The target is a head-closure protein from an unclassified member of the Caudoviricetes, the tailed phages; the sequence may cover just one domain.

Target sequence: MSRREAKYYRSTFTLWRVTGTDEYGDSSYSEPINMMCQFKQGGSTKYTDARGREFQPQSTIWTELRTLSGDLIELPKFGDLIAIGTSDSPYPIGAYPVATTQINDVAIYDDIPDYMIMTG

Starting antibody Fv: VH: QVQLVQSGAEVKKPGASVKVSCKASGYTFTTYYLHWVRQAPGQGLEWIGYINPDPGAPYYNQKFKNRVTMTRDTSTSTAYMELSRLRSEDTAVYYCARNRFSSKSKKAAFDIWGQGTTLTVSS VL: DIQMTQSPSSLSASVGDRVTITCKASQSLDLNGEKVLNWYQQKPGKAPKLLIYAASNLQSGVPSRFSGSGSGTDFTLTISPVQAEDFATYYCQQLLSLPETFGAGTKLELK

Folding the sequences together gives this model.
Amino acid sequence: MSRREAKYYRSTFTLWRVTGTDEYGDSSYSEPINMMCQFKQGGSTKYTDARGREFQPQSTIWTELRTLSGDLIELPKFGDLIAIGTSDSPYPIGAYPVATTQINDVAIYDDIPDYMIMTG
Amino acid sequence: QVQLVQSGAEVKKPGASVKVSCKASGYTFTTYYLHWVRQAPGQGLEWIGYINPDPGAPYYNQKFKNRVTMTRDTSTSTAYMELSRLRSEDTAVYYCARNRFSSKSKKAAFDIWGQGTTLTVSS
Amino acid sequence: DIQMTQSPSSLSASVGDRVTITCKASQSLDLNGEKVLNWYQQKPGKAPKLLIYAASNLQSGVPSRFSGSGSGTDFTLTISPVQAEDFATYYCQQLLSLPETFGAGTKLELK
């Protein structure tokens, strides 16, 4: 029996969670968290972020929020940074902020929701 | 002004341990990772590892993983590196350095270095 | 691990010369449109000093006679014109992958 994640989530993204902001405007971030996903880059459709601002996504990511080791994690929030691919770097170099998150699909074989995350 | 001030020179015998301190001032200590780098006489720079000051999580170069411990005290804005089971090959200058990641530009570099701590390991 | 190869290991120059130092990585240092390569200057008995970050960005307070370029695996640091205070050892550094690694250094000496 093939699992849905084995069929659809053959790519990776890396998440750095914002952990604080100092008085000089610099933010601190978590260690990198490598996640299974499917993704697409770009697109012409305009969306609205969590602050009500229009944007065009840098990436659109579909995920169960499952790490490469199989752990489930909490939903990324506004201000967290994402890059496509696997990174072990503590520095979110070239990463893009999470703009929106949505539950994409809740009717699945194993009851784990699919999430759609847009960066931009 | 931003600076990193390290503890003074150390002389140790093989098999001993050393603990080097690195006191930060002029910035929010918990925002940036602190790295440790060493330089043997006449040699280049060798990365030892880093510590994330909040929550105090270290990462070690595998070459040193069984001999190095990195800690910090956020109340004094001070990082520490302890190296155990010293060998003559551990003779070097040990630096701490701040890795400033700019959240706006998404770029990182060691922008501030401590003055270095000379360790001599001799029998 | 990413290996960093600097060349030359040393060179001699006169004040006013143009000097080029190279750094080659064992794999590409490009990440999401960024070039994860820094340059440092070190004078004897002193800590290293940041010159160039992300391949081509000049650190604040560093003279414009220093410049960096390159992408992928091949990077250069250029000093033009060389000044008396530039005689030092120069290191490249990659931050793409752990363990972080430096080149072996290039010593710039007065001719």
């Amino acid at each position: 029996m093939s699992r849905r994640e084995a069929k659809y989530y053959r790519s990776t993204f890396t998440l750095w969670r914002v952990t604080g902001t100092d008085e000089y405007g610099d933010s601190s971030y978590s260690e990198p968290i490598n996640m299974m996903c499917q993704f697409k880059q770009g697109g012409s459709t305009k969306y609205t972020d969590a602050r009500g601002r229009e944007f065009q996504p840098q990436s659109t990511i579909w995920t169960e929020l499952r790490t490469l080791s199989g752990d489930l994690i909490e939903l990324p929030k506004f201000g967290d940074l994402i890059a496509i691919g696997t990174s072990d770097s503590p520095y979110p170099i070239g990463a893009y902020p999470v703009a929106t998150t949505q539950i994409n699909d809740v009717a699945i074989y194993d009851d784990i929701p699919d999430y759609m995350i847009m960066t931009g | 002004q931003v600076q990193l001030v390290q503890s003074g020179a150390e002389v140790k015998k093989p098999g001993a341990s050393v603990k080097v301190s690195c006191k930060a001032s002029g910035y929010t200590f918990t925002t940036y990772y602190l790295h440790w780098v060493r330089q043997a006489p006449g040699q280049g720079l060798e990365w030892i590892g880093y510590i994330n000051p909040d929550p105090g999580a270290p990462y070690y170069n595998q070459k040193f993983k069984n001999r190095v411990t990195m800690t910090r005290d956020t109340s004094t804005s001070t990082a520490y590196m302890e190296l155990s089971r010293l060998r003559s090959e551990d003779t070097a200058v040990y630096y701490c350095a701040r890795n400033r990641f700019s959240s706006k530009s998404k770029k990182a570099a060691f922008d501030i270095w401590g003055q270095g701590t000379t360790l001599t390991v001799s029998s | 691990d990413i290996q960093m190869t600097q060349s030359p290991s040393s060179l001699s120059a006169s004040v006013g010369d143009r000097v080029t130092i190279t750094c080659k990585a064992s794999q590409s240092l490009d990440l999401n449109g960024e070039k994860v390569l820094n340059w440092y200057q070190q004078k004897p008995g002193k800590a290293p000093k940041l010159l160039i970050y992300a391949a081509s960005n000049l650190q604040s307070g560093v003279p414009s006679r220093f410049s960096g370029s390159g992408s992928g695996t091949d990077f250069t640091l250029t000093i033009s014109p060389v000044q008396a205070e530039d005689f030092a050892t120069y290191y490249c550094q990659q931050l793409l992958s752990l363990p972080e690694t430096f080149g072996a250094g290039t010593k710039l000496e007065l001719k």

The site spans two parts of the target: an acidic stretch from D22 to E31, and a region from L81 to P97 that includes a loop carrying P90, Y91, P92 and I93. Residues are numbered sequentially along each chain, not by an antibody scheme. All structures and changes in binding here come from computation, and none has been measured. Each variant is built on and compared with the reference, the best design so far.

## Variant 1: heavy-chain N99L

Heavy-chain N99L, in CDR-H3, is predicted to bind better than the starting design. The asparagine lies against target Y91 and hydrogen-bonds to it, while leucine keeps only the packing, which suggests that nonpolar surface beside this ring is worth more than the bond. Other contacts shift and may contribute: heavy-chain Y32 moves from target D26 to D22 and E23. This variant becomes the reference.

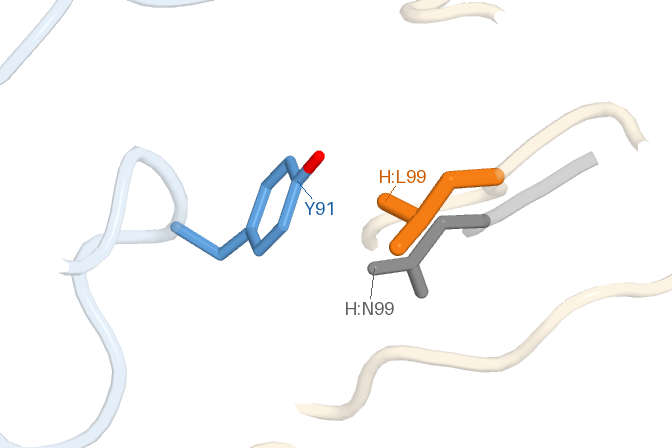
Heavy-chain N99L beside target Y91, with the old side chain in gray, the new one in orange and the target in blue. Only one of the repeated predictions is pictured each time, with dashes for its possible hydrogen bonds; the text follows the consensus of the predictions, so the two can differ.

## Variant 2: heavy-chain Y32D

With heavy-chain Y32D, the design is predicted to bind more weakly. This CDR-H1 tyrosine rests against target D22 and Y24 and hydrogen-bonds to E23, whereas aspartate makes no lasting contact. It is probably too short, and its charge is a poor match for an acidic patch. Tyrosine stays.

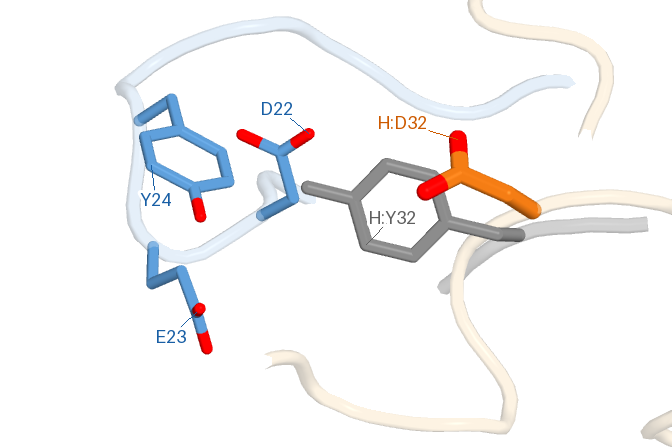
Heavy-chain Y32D with target D22, E23 and Y24.

## Variant 3: heavy-chain Y33V

Heavy-chain Y33V leaves predicted binding about the same. The CDR-H1 tyrosine covers target E31, P90 and Y91, and valine reaches only Y91. A small nonpolar group against that ring may be enough, though rearranged contacts at heavy-chain T31 and Y32 could be compensating. The reference is unchanged.

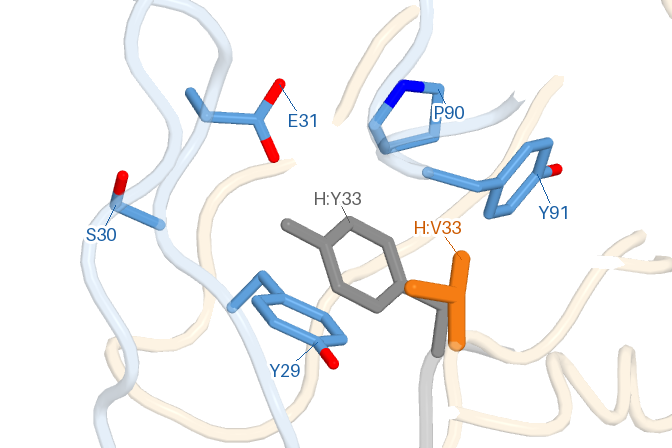
Heavy-chain Y33V with target Y29, E31, P90 and Y91.

## Variant 4: heavy-chain S103Y

The design carrying heavy-chain S103Y is predicted to bind more tightly. Serine at this CDR-H3 position makes backbone-mediated hydrogen bonds with target D26 and S27 and sits against Y29. Tyrosine instead lies against target L81 and A95 and bonds to the A95 backbone, while heavy-chain S102 picks up a bond to target D26. The gain plausibly comes from a ring that covers nonpolar surface while placing a hydroxyl at its edge. The reference is now heavy-chain N99L+S103Y.

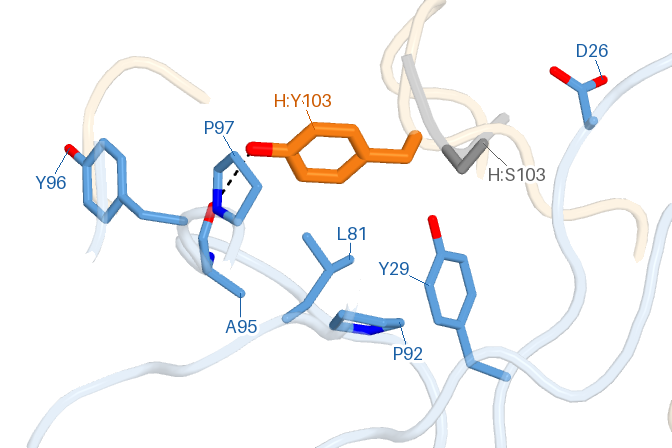
Heavy-chain S103Y among target residues including D26, Y29, L81 and A95.

## Variant 5: light-chain L98I

Light-chain L98I, in CDR-L3, is predicted to bind about as well as the reference. Leucine only grazes target D88, S89 and P90, and isoleucine settles against D88. Changing the branching of a nonpolar side chain seems to matter little here, and the substitution is not kept.

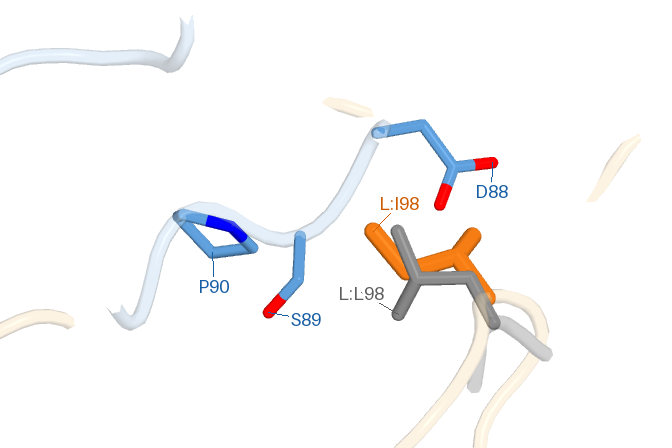
Light-chain L98I with target D88, S89 and P90.

## Variant 6: heavy-chain L99I

Predicted binding holds level with heavy-chain L99I. Both isomers sit against target Y91, consistent with a position that favors aliphatic surface without demanding one shape. Leucine remains.

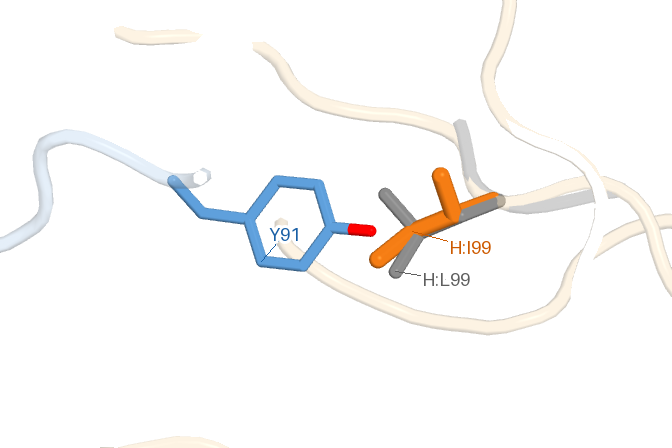
Heavy-chain L99I beside target Y91.

## Variant 7: heavy-chain A57K

Heavy-chain A57K, in CDR-H2, makes no clear difference to predicted binding. Alanine has no stable contact with the target, and lysine merely brushes target E31, forming no salt bridge despite the opposite charges. Heavy-chain N52 also loses its hydrogen bond to that glutamate. The substitution is set aside.

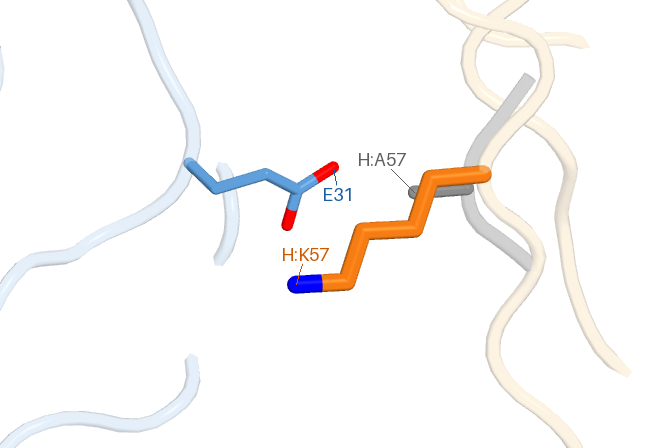
Heavy-chain A57K with target E31.

## Variant 8: heavy-chain P55S

With heavy-chain P55S, also in CDR-H2, the design is predicted to bind much as before. Serine hydrogen-bonds to target E31, where proline has no persistent contact. However, heavy-chain Y33 trades its contacts with that glutamate's side chain for a bond to its backbone, so gain and loss may cancel. Proline stays.

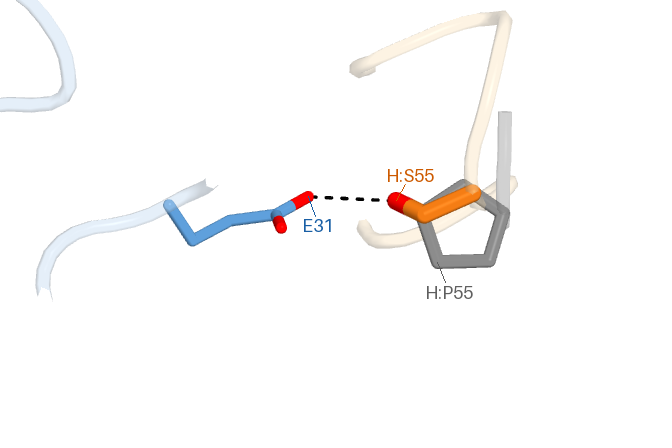
Heavy-chain P55S with target E31.

## Variant 9: heavy-chain K104R

Heavy-chain K104R is predicted to bind neither better nor worse. The CDR-H3 lysine skims target D26, while arginine forms a salt bridge with it and hydrogen-bonds to the target Y24 backbone. These added contacts do not explain the flat result; the cost of desolvating and ordering a long charged side chain may offset them. The reference keeps lysine.

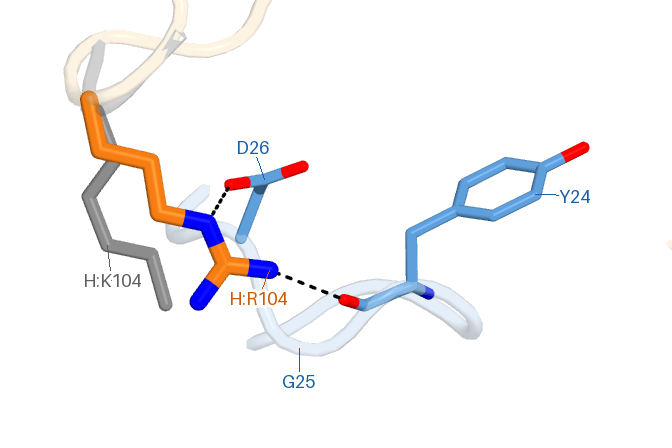
Heavy-chain K104R with target Y24, G25 and D26.

## Variant 10: heavy-chain S102K

Heavy-chain S102K, in CDR-H3, is predicted to bind worse. Serine hydrogen-bonds to target D26, but lysine lies alongside it without a salt bridge, and heavy-chain R98 loses its bond to target Y24. A short, well-placed hydroxyl appears to serve this aspartate better than a positive charge on a long chain. Serine is retained.

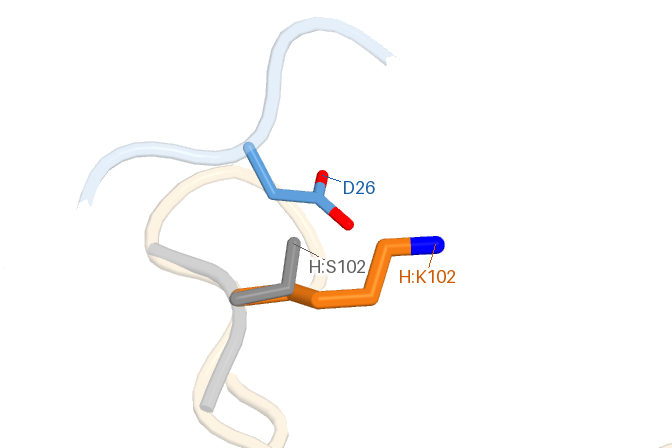
Heavy-chain S102K beside target D26.

## Variant 11: heavy-chain T31S

Predicted binding is essentially unchanged by heavy-chain T31S. Threonine and serine both make only glancing contact from CDR-H1 with target D22, E23 and S28, so the threonine methyl probably contributes little. The reference stands.

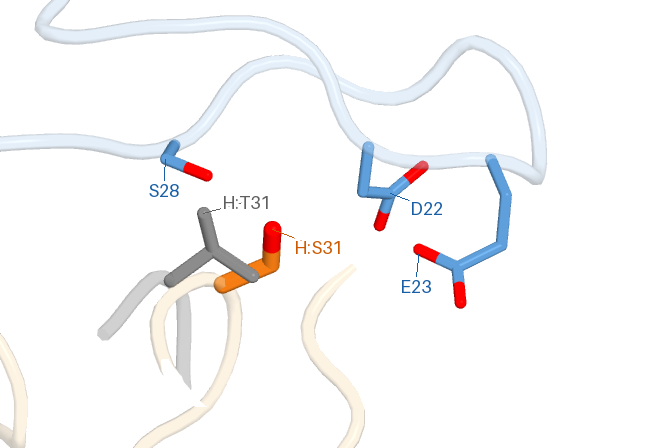
Heavy-chain T31S with target D22, E23 and S28.

## Variant 12: light-chain E100Y

With light-chain E100Y, in CDR-L3, the design is predicted to bind better. Glutamate grazes target Y91, and tyrosine extends this faint contact to S89 and P90. Light-chain L95 also comes against target Y91, though it does so in several variants that bring no gain. The contacts explain little, but an aromatic ring may suit this proline- and tyrosine-bearing loop better than a carboxylate does. The substitution joins heavy-chain N99L+S103Y in the reference.

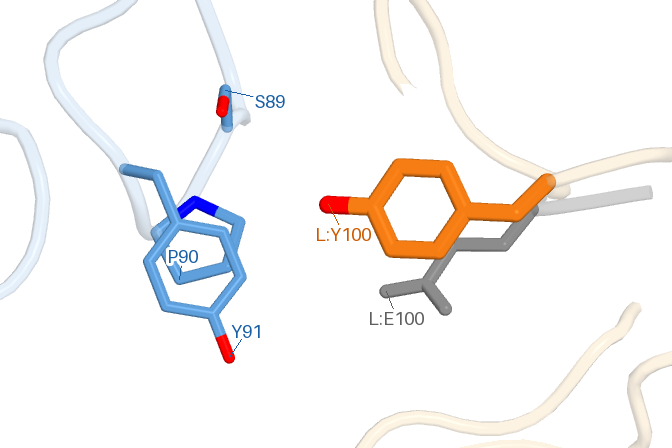
Light-chain E100Y with target S89, P90 and Y91.

## Variant 13: heavy-chain F101R

Heavy-chain F101R is predicted to bind far more weakly. The CDR-H3 phenylalanine nestles among target Y29, Y91 and P92, and arginine abandons them for target S28. Heavy-chain Y33 and H35 also lose, respectively, their packing and hydrogen bond with target Y91. This cluster of rings probably needs a nonpolar partner, whose removal unsettles the neighboring contacts. Phenylalanine stays.

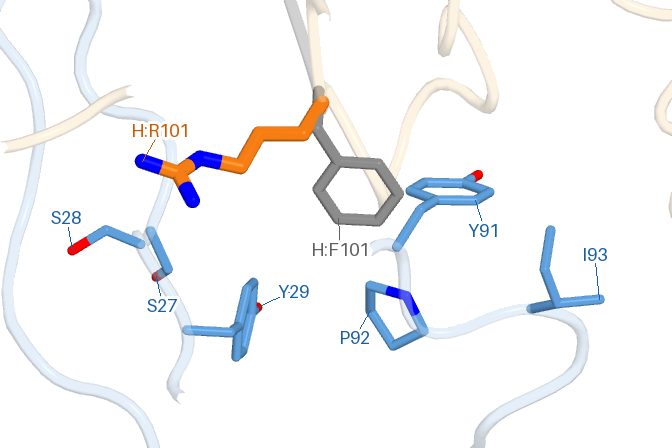
Heavy-chain F101R among target residues including S28, Y29, Y91 and P92.

## Variant 14: heavy-chain L99I

Heavy-chain L99I, now alongside light-chain E100Y, is again predicted to bind about equally well. Isoleucine preserves leucine's contact with target Y91. Heavy-chain Y33 and Y103 lose hydrogen bonds to the target, at no evident cost. The variant is not carried forward.

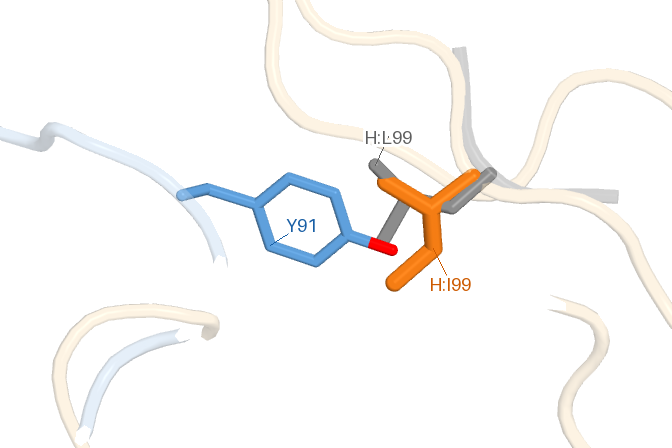
Heavy-chain L99I with target Y91.

## Variant 15: heavy-chain R100K

The design with heavy-chain R100K is predicted to bind on a par with the reference. Either residue at this CDR-H3 position lies against target Y24 and forms a salt bridge with D26. Lysine also pairs with target D22, while heavy-chain T28 loses a hydrogen bond to target E23. Either long, positive side chain seems adequate, and arginine remains.

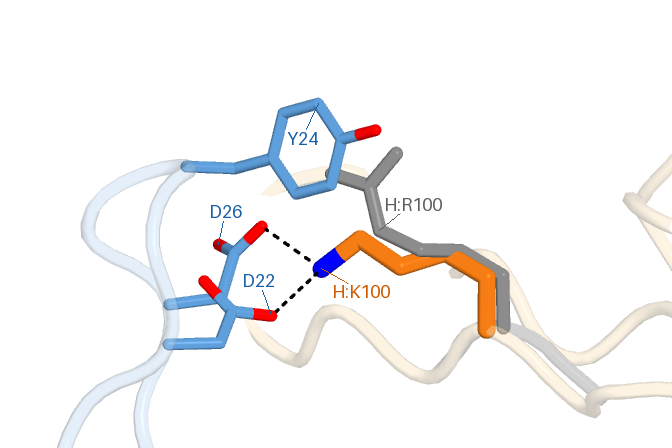
Heavy-chain R100K with target D22, Y24 and D26.

## Final design

The best design is variant 12, which combines heavy-chain N99L+S103Y with light-chain E100Y. It is predicted to bind far better than the start, and its interface is modelled with confidence.

Final sequence: VH: QVQLVQSGAEVKKPGASVKVSCKASGYTFTTYYLHWVRQAPGQGLEWIGYINPDPGAPYYNQKFKNRVTMTRDTSTSTAYMELSRLRSEDTAVYYCARLRFSYKSKKAAFDIWGQGTTLTVSS VL: DIQMTQSPSSLSASVGDRVTITCKASQSLDLNGEKVLNWYQQKPGKAPKLLIYAASNLQSGVPSRFSGSGSGTDFTLTISPVQAEDFATYYCQQLLSLPYTFGAGTKLELK

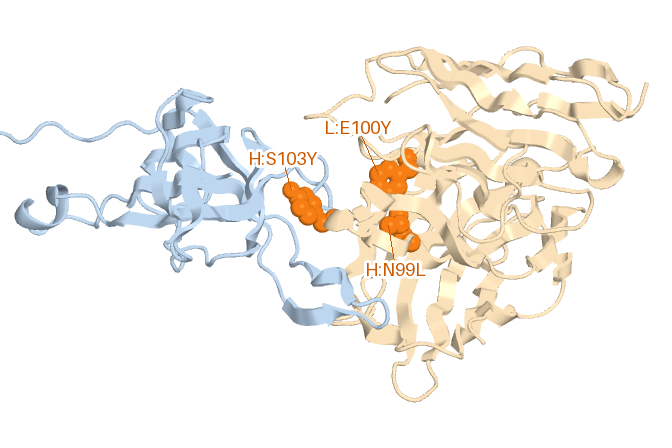
The whole final complex, with the target in pale blue, the binder in pale orange and the side chains that differ from the start as orange spheres.

## What this target wants

The predictions favor nonpolar and aromatic side chains around target Y91. Heavy-chain F101 appears central, supported by leucine or isoleucine at heavy-chain 99 and tyrosine rather than glutamate at light-chain 100. Tyrosine at heavy-chain 103 extends the interface to target L81 and A95. Light-chain L31, N32, E34 and V36 cover target I93 and G94, but their preferences are untested.

Along target D22 to D26, the predictions favor well-placed polar groups: tyrosine at heavy-chain 32, serine at heavy-chain 102, and arginine or lysine at heavy-chain 100. The substitutions tried at heavy-chain 31, 33, 55, 57 and 104 and at light-chain 98 are tolerated without benefit, even when they add hydrogen bonds.

The substitutions to avoid, by these predictions, all introduce charge at an established contact: arginine in the ring cluster at heavy-chain 101, aspartate facing the acidic patch at heavy-chain 32, and lysine at heavy-chain 102, where a complementary charge does not appear to make up for the lost hydrogen bond.